# Nanobody side chains against an acyl carrier protein

The target is an acyl carrier protein from uncultured Mailhella sp.

Target sequence: MNKEKQVYSLLSDILGKDAEYLKSHASETGLWDSLKRIELVFALEEQFEVTFSPAQIAELKTVQNILDIVGKA

Starting nanobody, numbered sequentially along the chain: QVQLVESGGGSVQAGGSLRLSCAASGYTPGINMMAWFRQAPGKGDERVAVIVVFDGRTNYADSVKGRFTISQDNAKNTVYLQMNSLKPEDTALYYCASLILDDYYGDSYNWGQGTQVTVSS

Co-folded model of the target and the binder:
Amino acid sequence: MNKEKQVYSLLSDILGKDAEYLKSHASETGLWDSLKRIELVFALEEQFEVTFSPAQIAELKTVQNILDIVGKA
Amino acid sequence: QVQLVESGGGSVQAGGSLRLSCAASGYTPGINMMAWFRQAPGKGDERVAVIVVFDGRTNYADSVKGRFTISQDNAKNTVYLQMNSLKPEDTALYYCASLILDDYYGDSYNWGQGTQVTVSS
């Protein structure tokens, strides 16, 4: 499974929204609050074996932000 | 603005222990996460440990799992790093970071100046 598909699967599980919805809203903010963002950080770090800096955590506001960070890992 | 002051660094023989403290002052009510980072000579920064302030959930770098423990004392706005079974490769400048995640006022993060840990063989 490529990284993009893995990201959508993980987000769908955590946010309770289907992957098609998330794809069509990939550039939108407000899909998660700051508490949910903490959940996403821990899940993303575990699944993709990455470590986010404070600056990167502050930038996790959209699905596209996540795709950009994970794609560079 | 949050201000962070680390203490507890020093020199120790391999196998020894140290306990680092990071005291936060200034605007602290919004801090969601606190973390310890380290920078060894010639290497990039490594996040050693992180703690979620409101529920105490933690995560560690693989290189320190089982040897280091992050903890907090919310009454003092302080986090600690208990470092056991120290190795020469743990030698680094250790510094803490605070992260405020605020849905209304926006996010911010702050760094301390660091405290040196030197582990001799």

Every structure here, and every gain or loss in stability, is a computational estimate rather than a measurement.

## CDR3 and its neighbors

What happens with L101I+Y109V, both in the nanobody's CDR3?

Prediction: The pair greatly destabilizes the complex. Leu101 originally lies against target Arg37, Ile38 and Ile57, while Tyr109 covers target Pro54 and Ala55. The candidate has no reliable modelled placement, so its contacts are unknown and neither change can be singled out. The starting design remains the incumbent, the best so far.

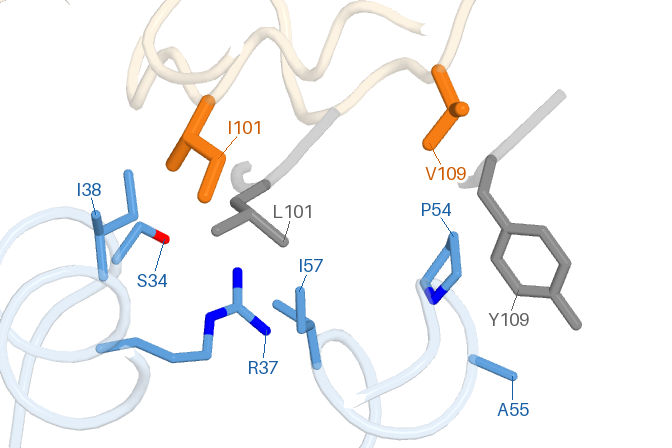
L101I+Y109V near target Arg37, Ile38, Pro54 and Ala55, with old side chains gray, new ones orange and target residues blue. These views use one predicted model apiece and draw its polar contacts as dashes; only those that persist from model to model count as bonds in the text.

How does N59W+L101Q, spanning CDR2 and CDR3, fare?

Prediction: A large destabilization follows, again without a dependable pose. Tryptophan adds bulk where Asn59 meets target Phe42, and glutamine puts a polar amide where Leu101 touches the target's isoleucines. Either could be costly.

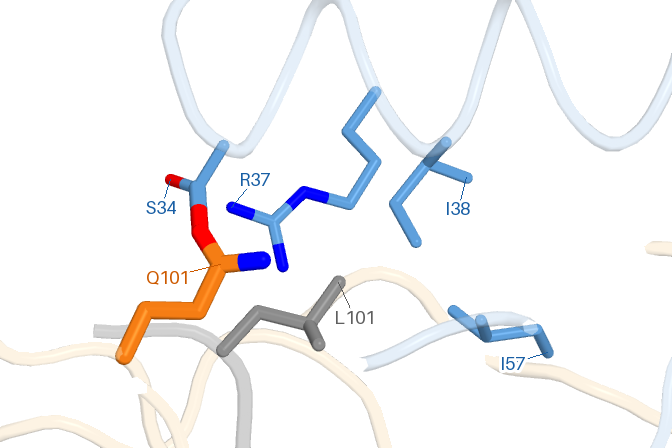
L101Q beside target Ser34, Arg37, Ile38 and Ile57.

What does D103T do in CDR3?

Prediction: It strongly destabilizes the complex. Asp103 hydrogen-bonds to both the side chain and backbone of target Ser34, despite the like charge of target Asp33 nearby. Threonine may be unable to reproduce those bonds, though its placement is too uncertain to tell.

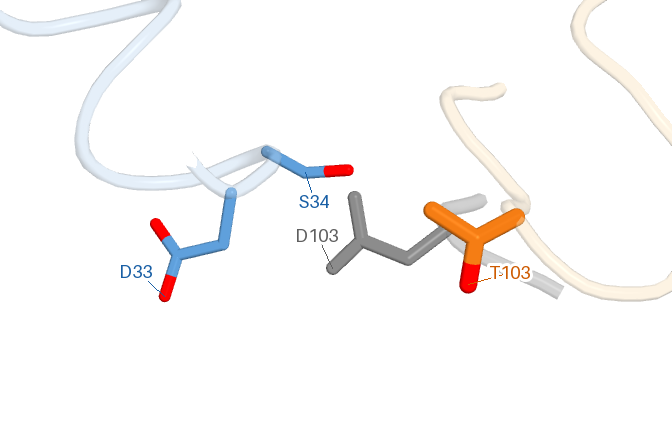
D103T next to target Asp33 and Ser34.

What about D107N, farther along CDR3?

Prediction: This change stabilizes the complex. Asp107 forms salt bridges with target Arg37 and Lys61. Asn107 gives them up, stays against target Ala58 and gains a hydrogen bond to its backbone. An amide can donate such a bond where a carboxylate cannot, and this may be worth more than the charge pairs. D107N is carried forward in the new incumbent.

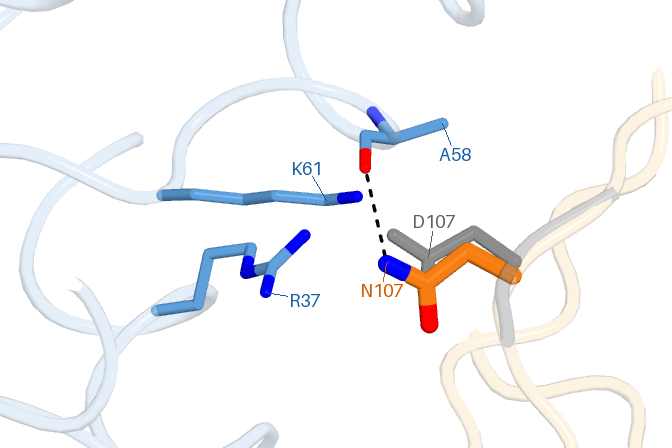
D107N among target Arg37, Ala58 and Lys61.

## CDR2 and the flanks of CDR3

How does the incumbent respond to N59I+L99E?

Prediction: The complex is greatly destabilized, and no clear pose emerges. Isoleucine replaces Asn59 beside target Phe42, while glutamate replaces a CDR3 leucine resting on target Ile57 and Ala58. Burying a charge there is plausibly expensive, but the two effects cannot be separated.

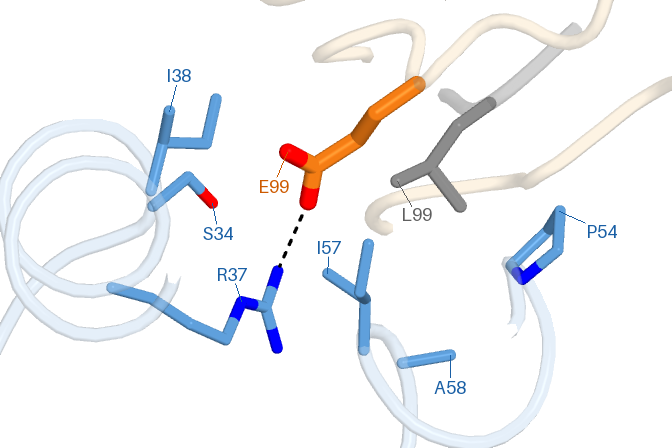
L99E with target residues including Pro54, Ile57 and Ala58.

What comes of R57K+Y109D, in CDR2 and CDR3?

Prediction: Together they sharply destabilize the complex. Lysine keeps the charge of nanobody Arg57 but lacks its flat guanidinium, a group suited to rings like target Phe42. Aspartate removes the ring covering target Pro54 and Ala55. Without a trustworthy pose, both explanations are tentative.

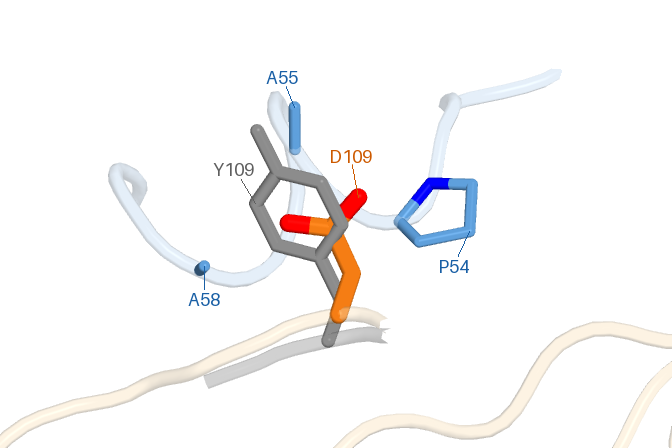
Y109D near target Pro54, Ala55 and Ala58.

What is the effect of L101F?

Prediction: Destabilization is large. Phe101 keeps leucine's contacts with target Arg37, Ile38 and Ile57 and adds target Ser34. Elsewhere, nanobody Phe54 loses target Leu35 and Asp103 leaves target Asp33, while Val50 and Leu99 gain contacts. The bulkier ring may be shifting the whole fit.

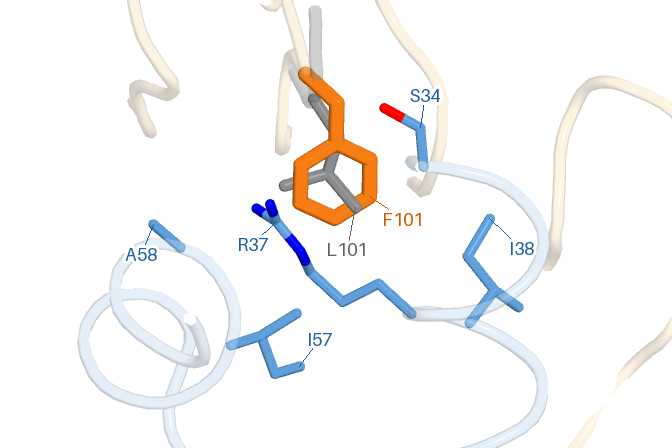
L101F amid target Ser34, Arg37, Ile38, Ile57 and Ala58.

Where does Y109W lead?

Prediction: It leads to a much less stable complex. Tryptophan is aromatic like Tyr109, but its larger ring system may not fit over target Pro54 and Ala55. The modelled arrangement is too uncertain to confirm this.

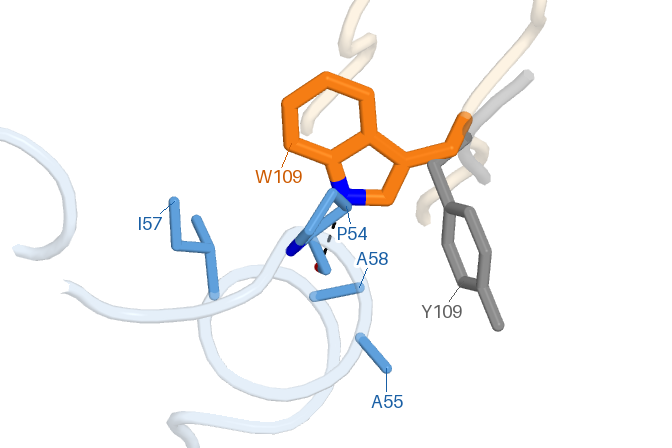
Y109W by target Pro54, Ala55, Ile57 and Ala58.

## Around target Phe42 and Pro54

How does N59F play out in CDR2?

Prediction: The change destabilizes the complex. Phe59 touches target Phe42, as asparagine does, but nanobody Arg57 loses that ring and Val52 loses target Ile38. An aromatic partner seems to come at the expense of its neighbors.

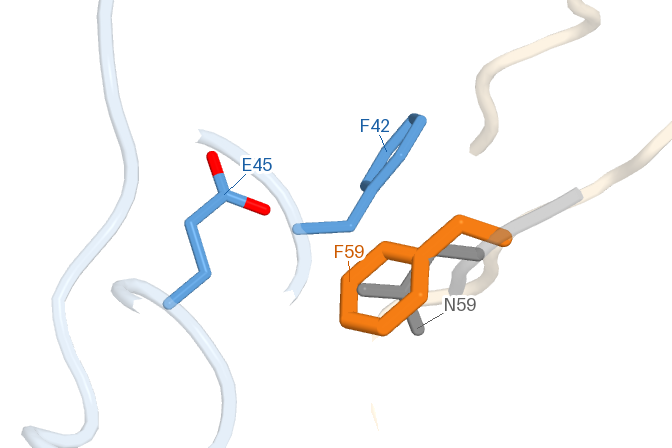
N59F beside target Phe42 and Glu45.

What follows from Y109F?

Prediction: The complex is strongly destabilized. Lacking the hydroxyl, the ring keeps target Pro54 but loses Ala55. Framework Trp111 also leaves that proline, and Asp103 no longer rests against target Ser34, although Val50 reaches target Phe42. The hydroxyl may help seat the loop, though no hydrogen bond from Tyr109 to the target is seen.

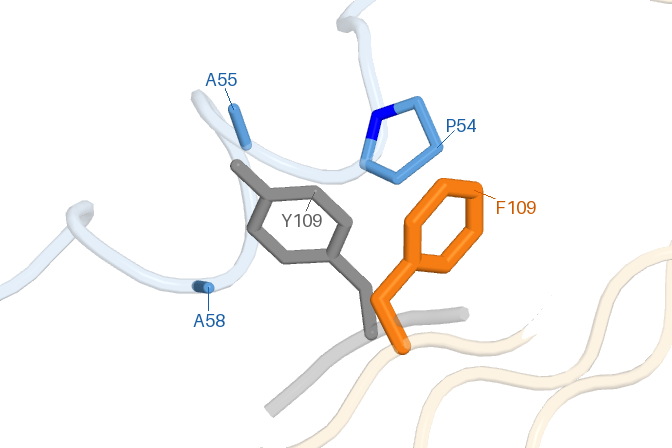
Y109F near target Pro54, Ala55 and Ala58.

And how does Y109E fare?

Prediction: It too greatly destabilizes the complex. Glu109 touches target Pro54 and exchanges tyrosine's packing against target Ala55 for a backbone hydrogen bond. Meanwhile, nanobody Asp103 loses its bond to the backbone of target Ser34. The new polar contact apparently cannot replace tyrosine's fit.

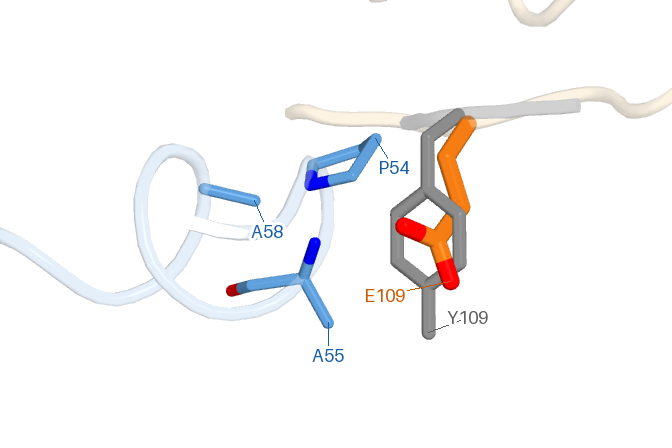
Y109E with target Pro54, Ala55 and Ala58.

## The start of CDR3

What does the adjacent pair L99I+I100E do?

Prediction: This candidate stabilizes the complex. Leu99 touches target Ile57 and Ala58, whereas Ile99 touches target Pro54 and Ile57. Nanobody Leu101 trades target Ile57 for Ser34, and Met33 loses target Phe42. Neither Ile100 nor Glu100 has a lasting target contact. Isoleucine's branching may suit this surface, or glutamate may suit a position away from it, but neither change can take the credit alone. Both join D107N in the incumbent.

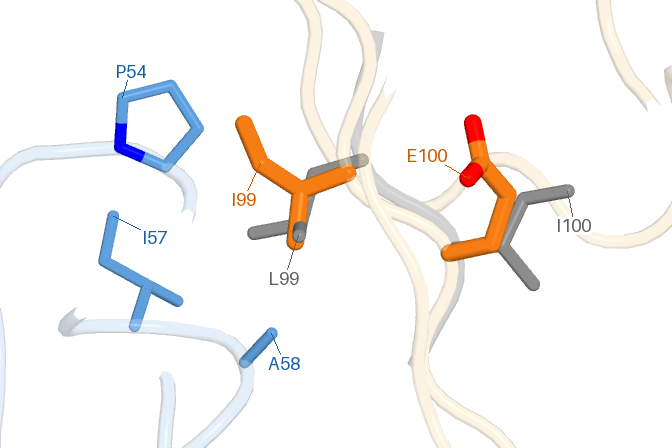
L99I+I100E near target Pro54, Ile57 and Ala58.

What happens with D102H?

Prediction: The complex is destabilized. Both aspartate and histidine only graze target Ser34, but nanobody Leu101 moves from that serine back to target Ile57, and Asp103 leaves target Asp33. The cost may be indirect, through the loop's shape.

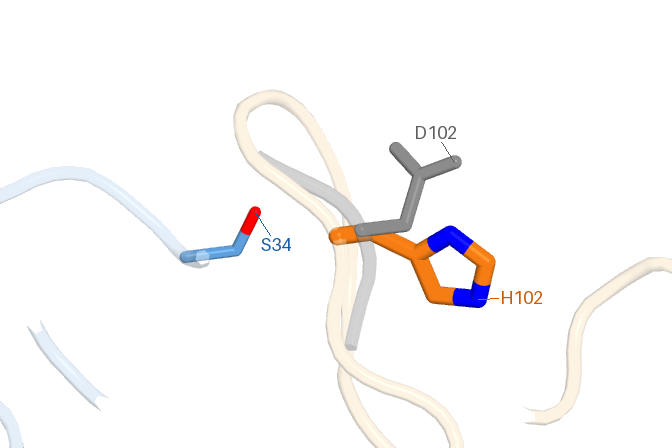
D102H beside target Ser34.

How does I99M compare?

Prediction: Methionine destabilizes the complex. It keeps isoleucine's partners, target Pro54 and Ile57, yet nanobody Leu101 loses target Ser34 and Arg37 while regaining Ile57. Met33 also regains target Phe42. The longer, more flexible side chain may support the loop differently.

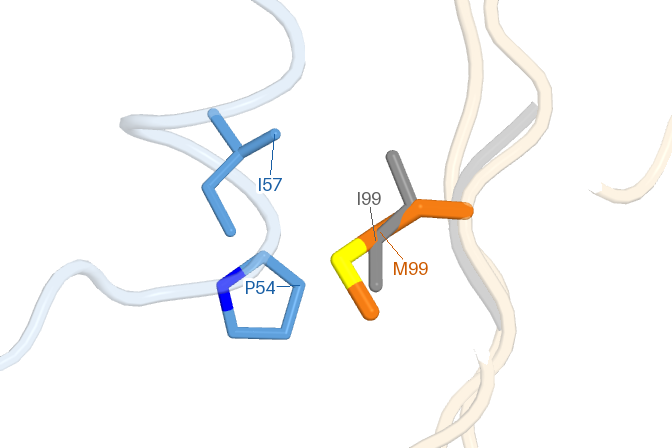
I99M against target Pro54 and Ile57.

## CDR1 and the length of CDR3

What results from M33L+I99L, in CDR1 and CDR3?

Prediction: The result is a large destabilization. Nanobody Met33 sits against target Ile38 and Ile57, which the shorter leucine only brushes. Leu99 swaps target Pro54 for Ala58, and Asn59 loses target Phe42. Methionine's reach may matter, but with two changes this does not establish either one's share.

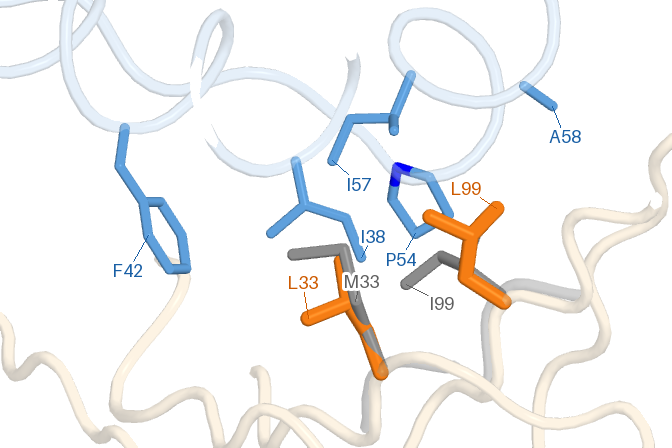
M33L+I99L among target Ile38, Phe42, Pro54, Ile57 and Ala58.

What about L101N+Y109L?

Prediction: These changes severely destabilize the complex, leaving its geometry unresolved. Asparagine shrinks and polarizes the side chain facing target Ser34, Arg37 and Ile38, while leucine removes the ring over target Pro54 and Ala55. Either loss could explain it.

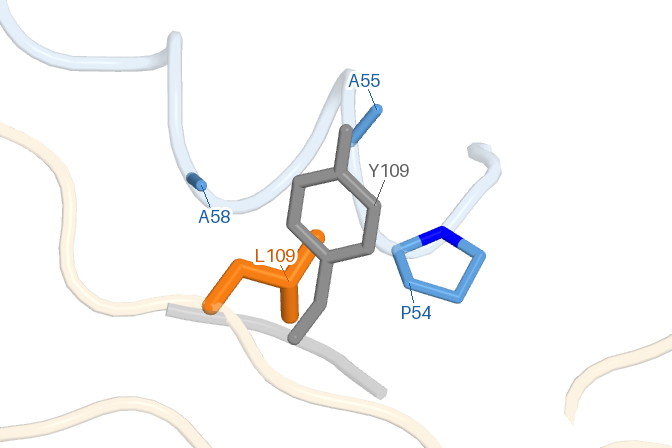
Y109L near target Pro54, Ala55 and Ala58.

How does D103E affect the incumbent?

Prediction: It destabilizes the complex. Glu103 keeps the hydrogen bonds to target Ser34, and its charge is no longer close to that of target Asp33, but it stops nestling against the serine. Alongside D103T, this suggests that aspartate's compact fit matters more than relieving the repulsion.

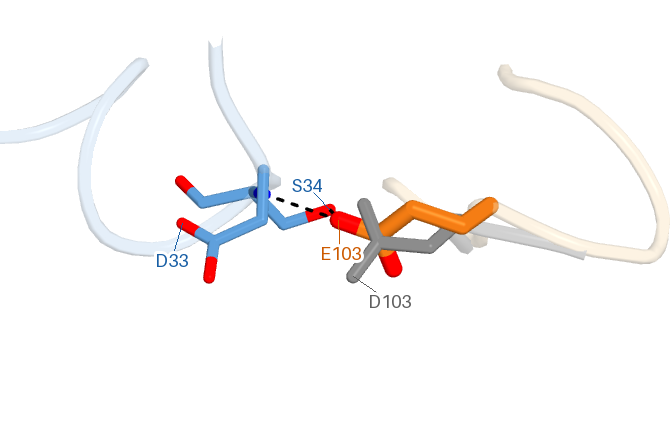
D103E next to target Asp33 and Ser34.

What is the outcome of L101F+N107R?

Prediction: The complex is greatly destabilized, with no credible pose. Arginine replaces the amide bonded to target Ala58 and could repel target Arg37 and Lys61. However, L101F is already very costly alone in an earlier incumbent, so arginine's contribution is unknown.

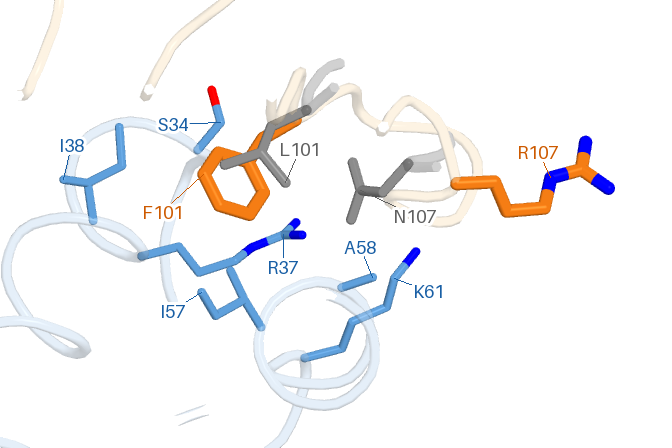
L101F+N107R with target residues including Arg37, Ile38, Ala58 and Lys61.

## The whole interface

The best design overall carries L99I+I100E+D107N. It is predicted to form a far more stable complex than the starting nanobody, with moderate confidence in the modelled interface.

Final sequence: QVQLVESGGGSVQAGGSLRLSCAASGYTPGINMMAWFRQAPGKGDERVAVIVVFDGRTNYADSVKGRFTISQDNAKNTVYLQMNSLKPEDTALYYCASIELDDYYGNSYNWGQGTQVTVSS

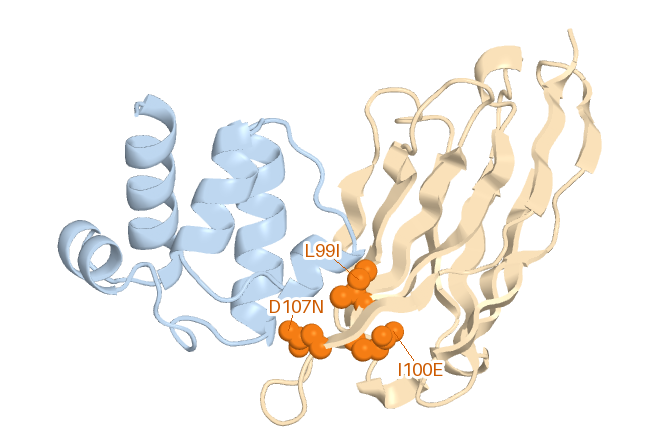
The final complex, with the target pale blue, the nanobody pale orange and side chains that differ from the start as orange spheres.

What does this target want from a binder? The predictions favor closely fitted nonpolar side chains over its helical residues Ile38, Pro54 and Ile57. On the nanobody, that means Met33, Leu101 and Ile99, the last favored together with Glu100. Tyr109 covers target Pro54 and Ala55, and every candidate replacing it is predicted to be much less stable.

Around this core, the predictions favor short polar side chains: Asp103 hydrogen-bonded to target Ser34, Asp102 beside it, and neutral Asn107 bonded to the backbone of target Ala58. Nanobody Val52, Arg57 and Asn59 share target Phe42, and Phe54 meets target Leu35. In the framework, Phe37 and Trp111 flank target Pro54, while Arg47 forms a salt bridge with target Glu45, though none of these framework contacts is tested by a change.

The predictions argue against aromatic bulk at nanobody positions 59 and 101, methionine at 99, and even conservative swaps at 103 and 109. Here, they tend to favor preserving the fit of neighboring side chains over adding an isolated contact.